# Fitting a nanobody to a helical face of a DUF2753 protein

How do you cover a surface on which greasy side chains, amides and acids sit side by side? A binder has to bury the hydrocarbon while giving each polar group either a partner or a way out to water. That is the problem posed by the helices of our target, a DUF2753 domain-containing protein from an unclassified Pseudoalteromonas.

Here is the target: MISSQKQTHPDLLYLEHALSPWQSNIMQGNYAFEQGALLEARDKYLLAKTLADHLLEQFLYAQINNNVIHAIEHCIPALVVASHNLADTYIAMQQPENACKWLCEVHLTLSSLIKHPHYDIQKVSKHHYIKTSSELVSFARRYPSFPELIEQVNFCLSSNTPSNKQLH

And here is the starting nanobody: QVQLVESGGGLVQPGGSLRLSCAASGSFYTILDMGWYRQAPGEQRESVASMDMFGIAKYADSVKGRFTISRDNAKNTVALQMNSLKPEDTAVYYCHAKVLERARDGDYWGQGTQVTVSS

Modelled complex:
């Protein structure tokens, strides 16, 4: 029975170390949100979003290899869930303008990433782009009496269309 | 809502092998942890093996070297390869997952699958 030393994965340990604070902040934010501590939830989700965003940027500019692709595949959903939770927190705080800002920001990030030249990055990005699009549509339906928010959502959803057809 | 479906249990002789499989389905952002618990009659449910989203595995001392957990993040599945089975491994085995949803995390359980190790 030969050593388990062969199962050590330095890049796996790096990714776990880098995303462990993100996981901690998401979990603390979830607890705070459940308890109605919305200011704490906001702060934890913002920390989680900021960390995922910085890690994603670092990996996107790194030399592409399987480990970097693996890291990006984890960072994209990490960014999306933190951003959507942050928006939910602002909605619960009755601040839909701030919620709209963060929903649009993550959608625009995904809108850029669906154009990435690497197939595996395009694939994970397109999968999550569907979620960020759907969330913007749902947000607009929650606030039909706020034409400025609806306009912001529509602009955000149409921003990467080459034909620039904004029919709605 | 997340659903976990197990398969692969059964009756086996001591020293035999079984492979359990579990698939997660439903609406969620990511699965933080996925693994297996077991419960023998009259006992409390105990952790057997788990694997986090990064592929780091943890094992109960009683199964180290005999059981191997694996996880396929693309398919949202976890498997437990159980070798050198002993009568003491007889239990209902439950799949467990900790899942991130909108502004919450949830613990989900399968219905359980019986593993019986008997001569």
């Amino acid at each position: 029975m030969i050593s388990s030393q062969k199962q050590t994965h330095p890049d796996l340990l790096y990714l776990e170390h880098a995303l462990s604070p993100w996981q901690s902040n998401i979990m603390q934010g979830n607890y705070a949100f459940e308890q109605g501590a919305l200011l704490e939830a906001r702060d934890k989700y913002l920390l989680a979003k900021t960390l995922a965003d910085h890690l994603l940027e670092q990996f996107l500019y790194a030399q592409i290899n399987n480990n970097v692709i693996h890291a990006i595949e984890h960072c994209i959903p990490a960014l999306v869930v933190a951003s959507h939770n942050l928006a939910d927190t602002y909605i619960a705080m009755q601040q839909p303008e701030n919620a709209c800002k963060w929903l649009c920001e993550v959608h625009l990030t995904l809108s850029s990433l669906i154009k990435h030249p690497h197939y595996d990055i395009q694939k994970v990005s397109k999968h999550h782009y569907i979620k960020t699009s759907s969330e913007l549509v749902s947000f607009a339906r929650r606030y039909p009496s706020f034409p400025e928010l609806i306009e912001q959502v529509n602009f955000c959803l149409s921003s990467n269309t080459p034909s620039n057809k904004q029919l709605h | 809502q997340v659903q976990l479906v197990e398969s692969g249990g059964g009756l086996v002789q001591p020293g035999g092998s079984l492979r359990l499989s579990c698939a997660a389905s439903g609406s969620f952002y990511t699965i933080l942890d996925m693994g297996w618990y077991r419960q023998a009659p009259g006992e409390q449910r105990e952790s057997v093996a788990s694997m986090d989203m990064f592929g780091i595995a943890k094992y109960a001392d009683s199964v180290k070297g005999r059981f191997t957990i694996s996880r396929d993040n693309a398919k949202n599945t976890v498997a437990l390869q159980m070798n050198s089975l002993k009568p003491e491994d007889t239990a209902v085995y439950y799949c467990h997952a900790k899942v991130l949803e909108r502004a919450r995390d949830g613990d989900y359980w399968g219905q359980g699958t019986q593993v019986t190790v008997s001569s």

All structures and effects on binding come from a predictive model, not from laboratory measurement.

All three binding loops take part. CDR1 lies near the target's Trp22 and Val81, CDR2 follows the helix from Leu12 to Leu19, and CDR3 reaches from Met27 across to Asp88. We compare each candidate with the incumbent, the best design so far, from which it is made.

## Lys98Phe

We begin in CDR3 with Lys98Phe, which scores far below the starting design. Lysine rests against the target's Met27, whereas with phenylalanine the nanobody cannot be placed reliably. Perhaps a rigid ring does not fit where a flexible chain does, but we have no new contacts to check. We keep lysine.

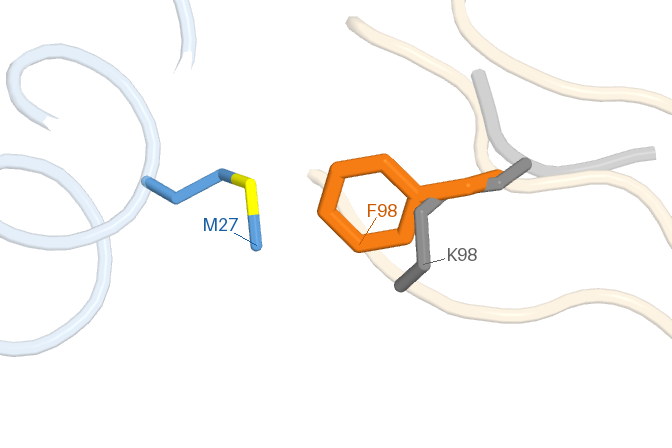
Lys98Phe beside target Met27, with the old side chain gray, the new one orange and the target blue. Dashes in these pictures mark polar contacts in a single prediction; the discussion ignores those that don't recur across predictions.

## Ala103Asn

Ala103Asn, also in CDR3, scores above the incumbent. Alanine touches the target's Phe33 and hydrogen-bonds through its backbone to Asn85. Asparagine keeps both interactions, settles against Asn85 and Asp88, and adds hydrogen bonds to Tyr45 and the Asn85 backbone. It probably fills room that a methyl group leaves empty. We carry it forward.

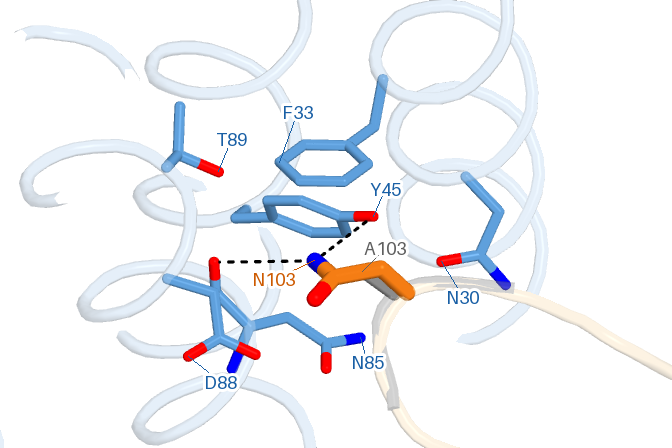
Ala103Asn among target Phe33, Tyr45, Asn85 and Asp88.

## Phe54Leu

With Phe54Leu in CDR2, the candidate scores far below the incumbent. The ring lies across the target's Leu15, Glu16 and Leu19, and leucine yields no trustworthy complex. Both side chains are hydrophobic, so the ring's size or flat shape seems to matter. Phenylalanine stays.

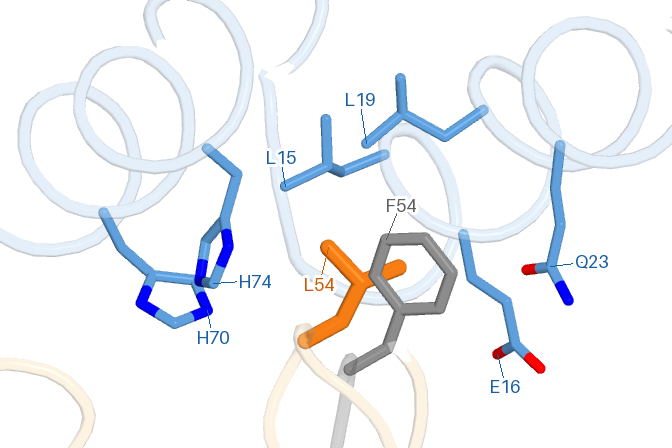
Phe54Leu with target Leu15, Glu16, Leu19 and His74.

## Thr30Ile/Asp105Asn

The pair Thr30Ile/Asp105Asn scores above the incumbent. In CDR1, threonine has no lasting contact, while isoleucine reaches the target's nonpolar Trp22 and Pro77. In CDR3, aspartate already touches target Met27 and hydrogen-bonds to Asn30. Asparagine retains those interactions, leans on Asn30 and bonds to the Met27 backbone, its amide offering a donor that a carboxylate lacks. Either substitution could account for the gain, and both go forward.

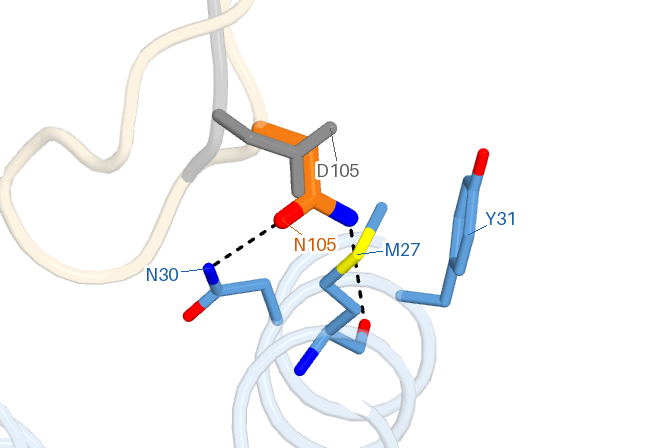
Asp105Asn beside target Met27, Asn30 and Tyr31.

## Asn105Gln

Now lengthen that amide: Asn105Gln scores below the incumbent. Glutamine still touches target Met27 and bonds to Asn30, but the bond to the Met27 backbone disappears. The nanobody also shifts, and its Leu32 leaves Met27. The extra methylene apparently puts the amide out of position, so we keep asparagine.

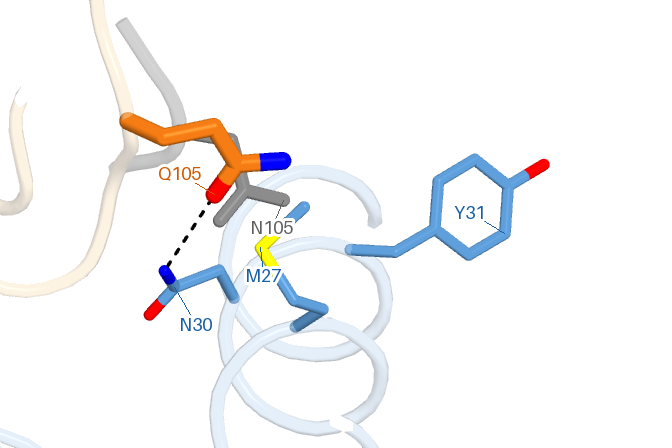
Asn105Gln with target Met27, Asn30 and Tyr31.

## Tyr29Ile/Asp52Pro

Tyr29Ile/Asp52Pro scores about level with the incumbent. In CDR1, tyrosine covers the target's Val80, Val81 and His84 and hydrogen-bonds to that histidine, while isoleucine only grazes Val81. In CDR2, proline removes a negative charge near target Glu16 but finds no stable partner, and the binder's Met53 loses its hold on target Trp22 and His74. Gains and losses may cancel, though we cannot separate them. Neither substitution is kept.

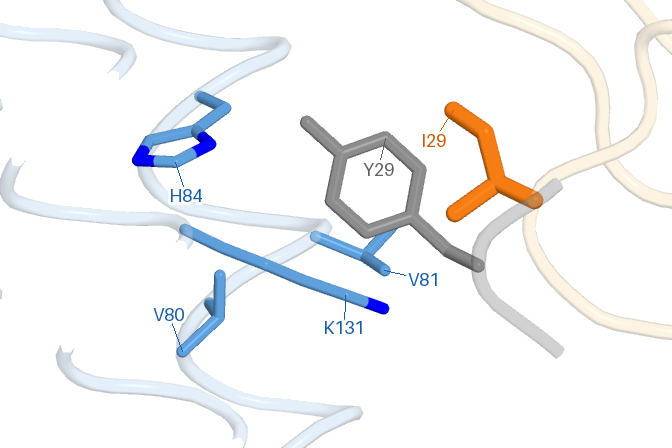
Tyr29Ile near target Val80, Val81, His84 and Lys131.

## Tyr29Val

Tyr29Val, made alone, scores above the incumbent and is adopted. Of tyrosine's target contacts, valine retains only Val81, which hardly explains a gain. But look elsewhere: the binder's Ile30 now reaches target Val81, its Arg104 rests against target Glu34, and its Arg102 is no longer close to the target's positive Arg142. A smaller residue may let the loops settle more comfortably.

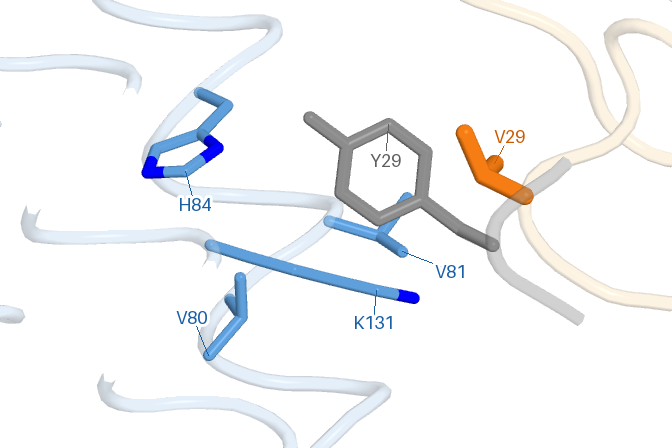
Tyr29Val near target Val80, Val81, His84 and Lys131.

## Asn103Tyr/Arg104Thr

Back in CDR3, Asn103Tyr/Arg104Thr scores far below the incumbent, and no dependable arrangement emerges. Asn103 had hydrogen bonds to target Tyr45 and Asn85, and Arg104 a salt bridge to target Glu34. Crowding by tyrosine, loss of the positive charge, or both could be responsible. We discard the pair.

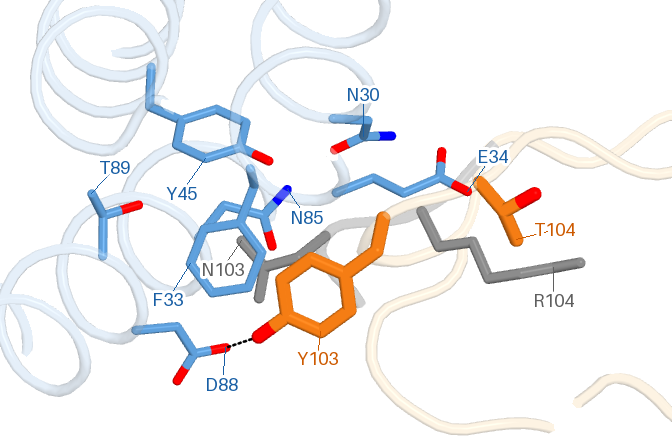
Asn103Tyr/Arg104Thr with target Phe33, Glu34, Tyr45 and Asn85.

## Phe54Asp

The Phe54Asp candidate scores far below the incumbent. Aspartate hydrogen-bonds to target His74 but gives up the ring's packing against Leu15, Glu16, Leu19 and His74. The nanobody moves, and its Ile56 parts from target Leu12. A small acid presumably suits neither the leucines nor the nearby glutamate, and we retain the ring.

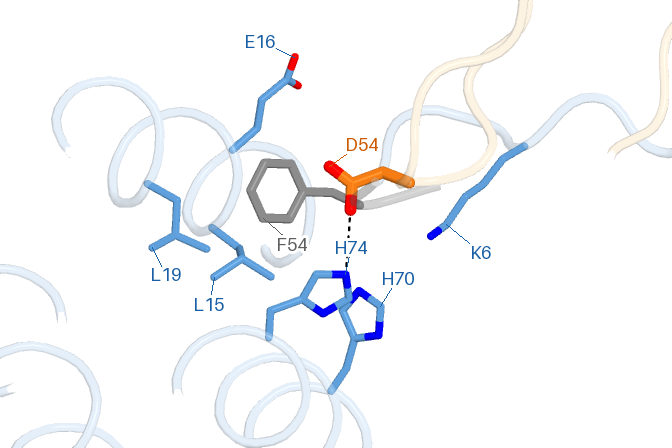
Phe54Asp among target Leu15, Glu16, Leu19 and His74.

## Asn103Met

Asn103Met roughly ties with the incumbent. Methionine gives up asparagine's hydrogen bonds yet fits against the target's Phe33, Tyr45, Asn85 and Asp88, while some CDR1 and CDR2 contacts lapse. This suggests that flexible packing can stand in for polar bonding here. With nothing gained, asparagine remains.

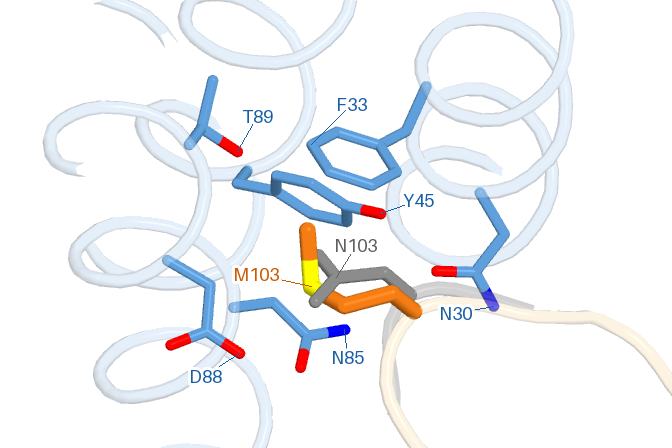
Asn103Met among target Phe33, Tyr45, Asn85 and Asp88.

## Ile30Leu

Moving a branch with Ile30Leu also leaves the score about even. Isoleucine touches target Trp22, Pro77 and Val81. Leucine keeps only Trp22, and the binder's Val29 loses Val81 too. Those lost contacts seem dispensable in this setting, but the incumbent stands.

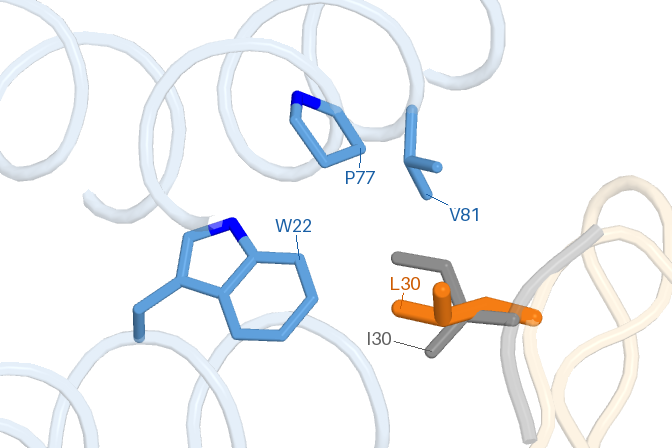
Ile30Leu against target Trp22, Pro77 and Val81.

## Arg104Asn

Arg104Asn scores far below the incumbent. The backbone hydrogen bond to target Asn30 survives, but the short, neutral side chain loses both the packing and the salt bridge with Glu34, and the nanobody changes position. Since this substitution comes alone, we can infer that arginine's reach, its charge or both help anchor CDR3. We keep it.

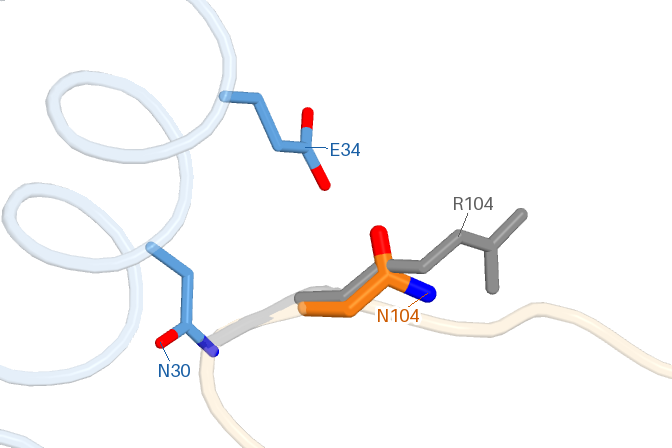
Arg104Asn beside target Asn30 and Glu34.

## Val29Ile/Phe54Asn

Together, Val29Ile/Phe54Asn score far below the incumbent and are dropped. Valine had touched target Val81, and phenylalanine the patch around Leu15 and Leu19; the candidate has no convincing placement. The other substitutions at position 54 make the missing ring our main suspect, although this pair does not isolate it.

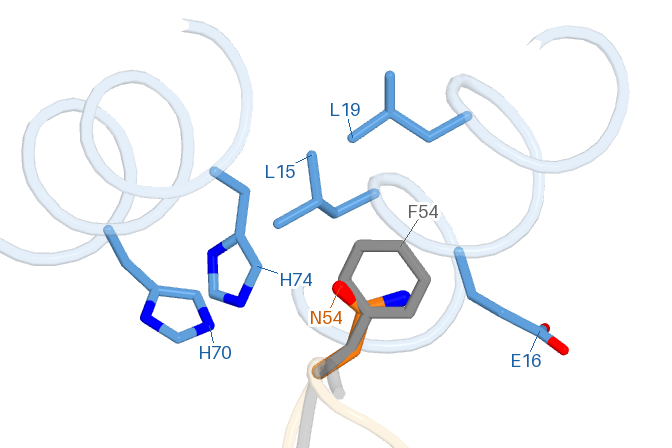
Phe54Asn, laid onto the earlier design's pose, with target Leu15, Glu16, Leu19 and His74.

## Met53Glu/Asn103Phe

Met53Glu/Asn103Phe scores far below the incumbent, leaving the geometry of the complex uncertain. Met53 in CDR2 had bonded through its backbone to target His74, and Asn103 had nestled by target Phe33 and Tyr45. Glutamate adds an acid to a loop facing Glu16, while phenylalanine may be too bulky for its site. We cannot assign the blame, and we keep neither.

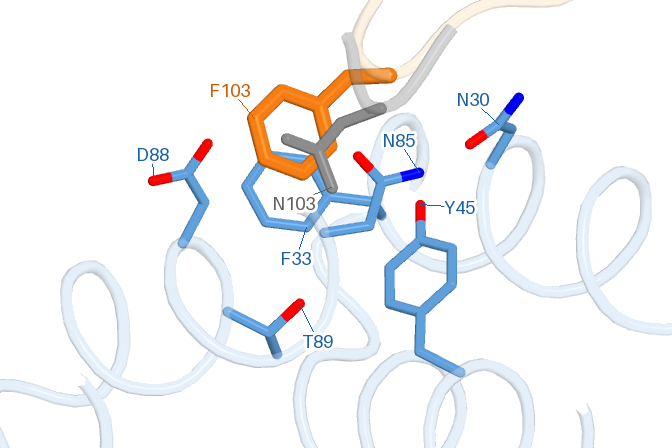
Asn103Phe with target Phe33, Tyr45, Asn85 and Asp88.

## Ile30Phe

A ring in CDR1, Ile30Phe, scores below the incumbent. Phenylalanine still meets target Trp22 and Pro77 but misses Val81. Meanwhile the binder's Val29 comes away from target Val81, and its Leu100 from Trp22. The added bulk may disturb neighboring packing, so isoleucine stays.

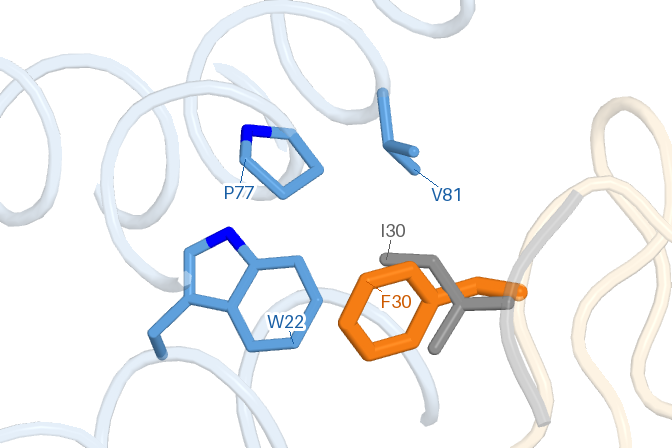
Ile30Phe against target Trp22, Pro77 and Val81.

## Asn105Tyr

Asn105Tyr puts the score far below the incumbent's. Asparagine hydrogen-bonds to target Asn30 and the Met27 backbone, whereas tyrosine gives no credible docked structure. A large ring probably cannot tuck against the helix as the compact amide does. We set it aside.

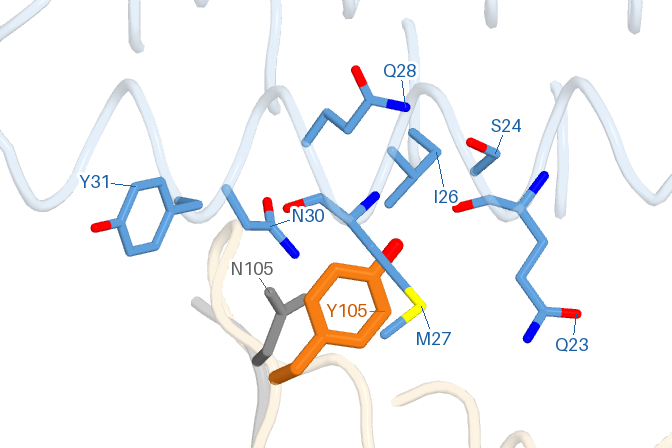
Asn105Tyr, superimposed on the earlier design's pose, near target Met27, Asn30 and Tyr31.

## Asn105Ser

Going smaller, Asn105Ser scores below the incumbent. Serine preserves a hydrogen bond to target Asn30 but loses asparagine's packing and its bond to the Met27 backbone. The binder's Leu32 also lets go of Met27. Serine looks too short to do the whole job, and asparagine holds its place.

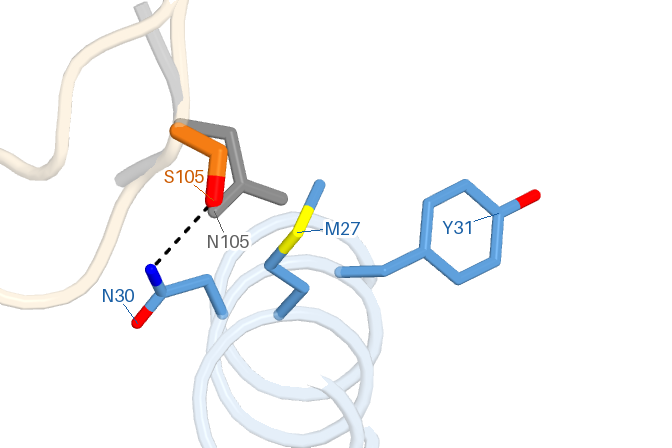
Asn105Ser beside target Met27, Asn30 and Tyr31.

## Asp52Asn

In CDR2, Asp52Asn scores above the incumbent. Aspartate holds a negative charge close to the target's Glu16, while asparagine, nearly identical in shape, hydrogen-bonds to it. Turning repulsion into attraction plausibly outweighs the contacts lost elsewhere, between binder Ile30 and target Pro77 and between binder Met53 and target His74. We adopt it.

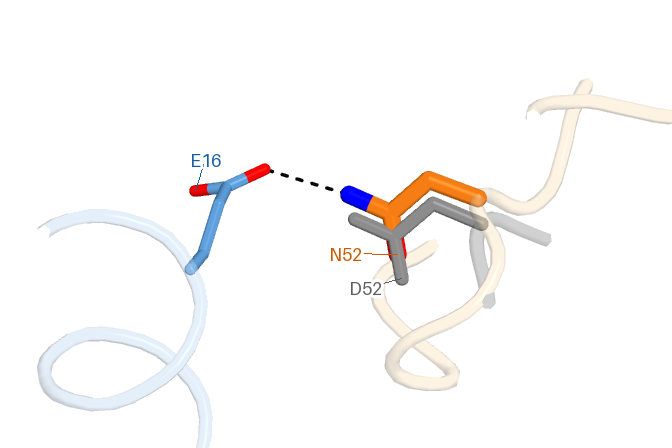
Asp52Asn facing target Glu16.

## Tyr29Val/Thr30Ile/Asp52Asn/Ala103Asn/Asp105Asn

These substitutions make up the best design of the series. It scores far above the start, and its interface is predicted with confidence.

Its sequence is: QVQLVESGGGLVQPGGSLRLSCAASGSFVIILDMGWYRQAPGEQRESVASMNMFGIAKYADSVKGRFTISRDNAKNTVALQMNSLKPEDTAVYYCHAKVLERNRNGDYWGQGTQVTVSS

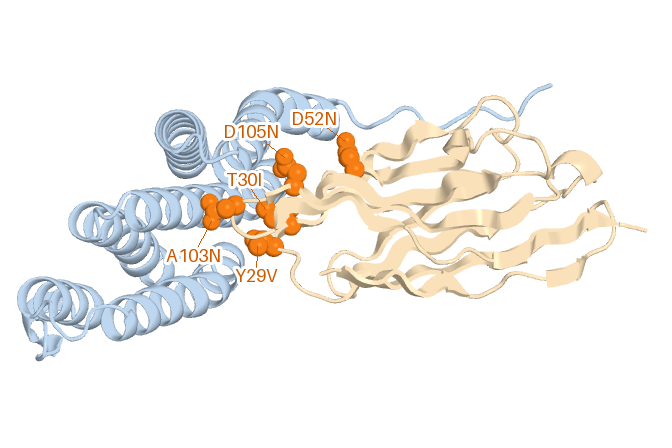
The whole final complex, with the target pale blue, the binder pale orange and side chains that differ from the start as orange spheres.

So what does this target want? In CDR2, the predictions favor phenylalanine at 54, spread over the target's Leu15 and Leu19, and a neutral hydrogen-bond donor at 52, opposite Glu16. In CDR1, they favor a small valine at 29 and a medium aliphatic side chain at 30, against target Trp22.

In CDR3, they favor asparagine or methionine at 103, arginine at 104 to pair with target Glu34, and asparagine at 105 to reach the Met27 backbone. The binder's Leu32, Ile56 and Leu100 supply further packing, and its Arg102 forms salt bridges with target Asp88 and Glu135, though no candidate tests those positions.

For predicted affinity, avoid giving up the ring at 54 or the arginine at 104, placing an acid beside target Glu16, resizing the amide at 105, or putting aromatic bulk at 30, 98, 105 and possibly 103.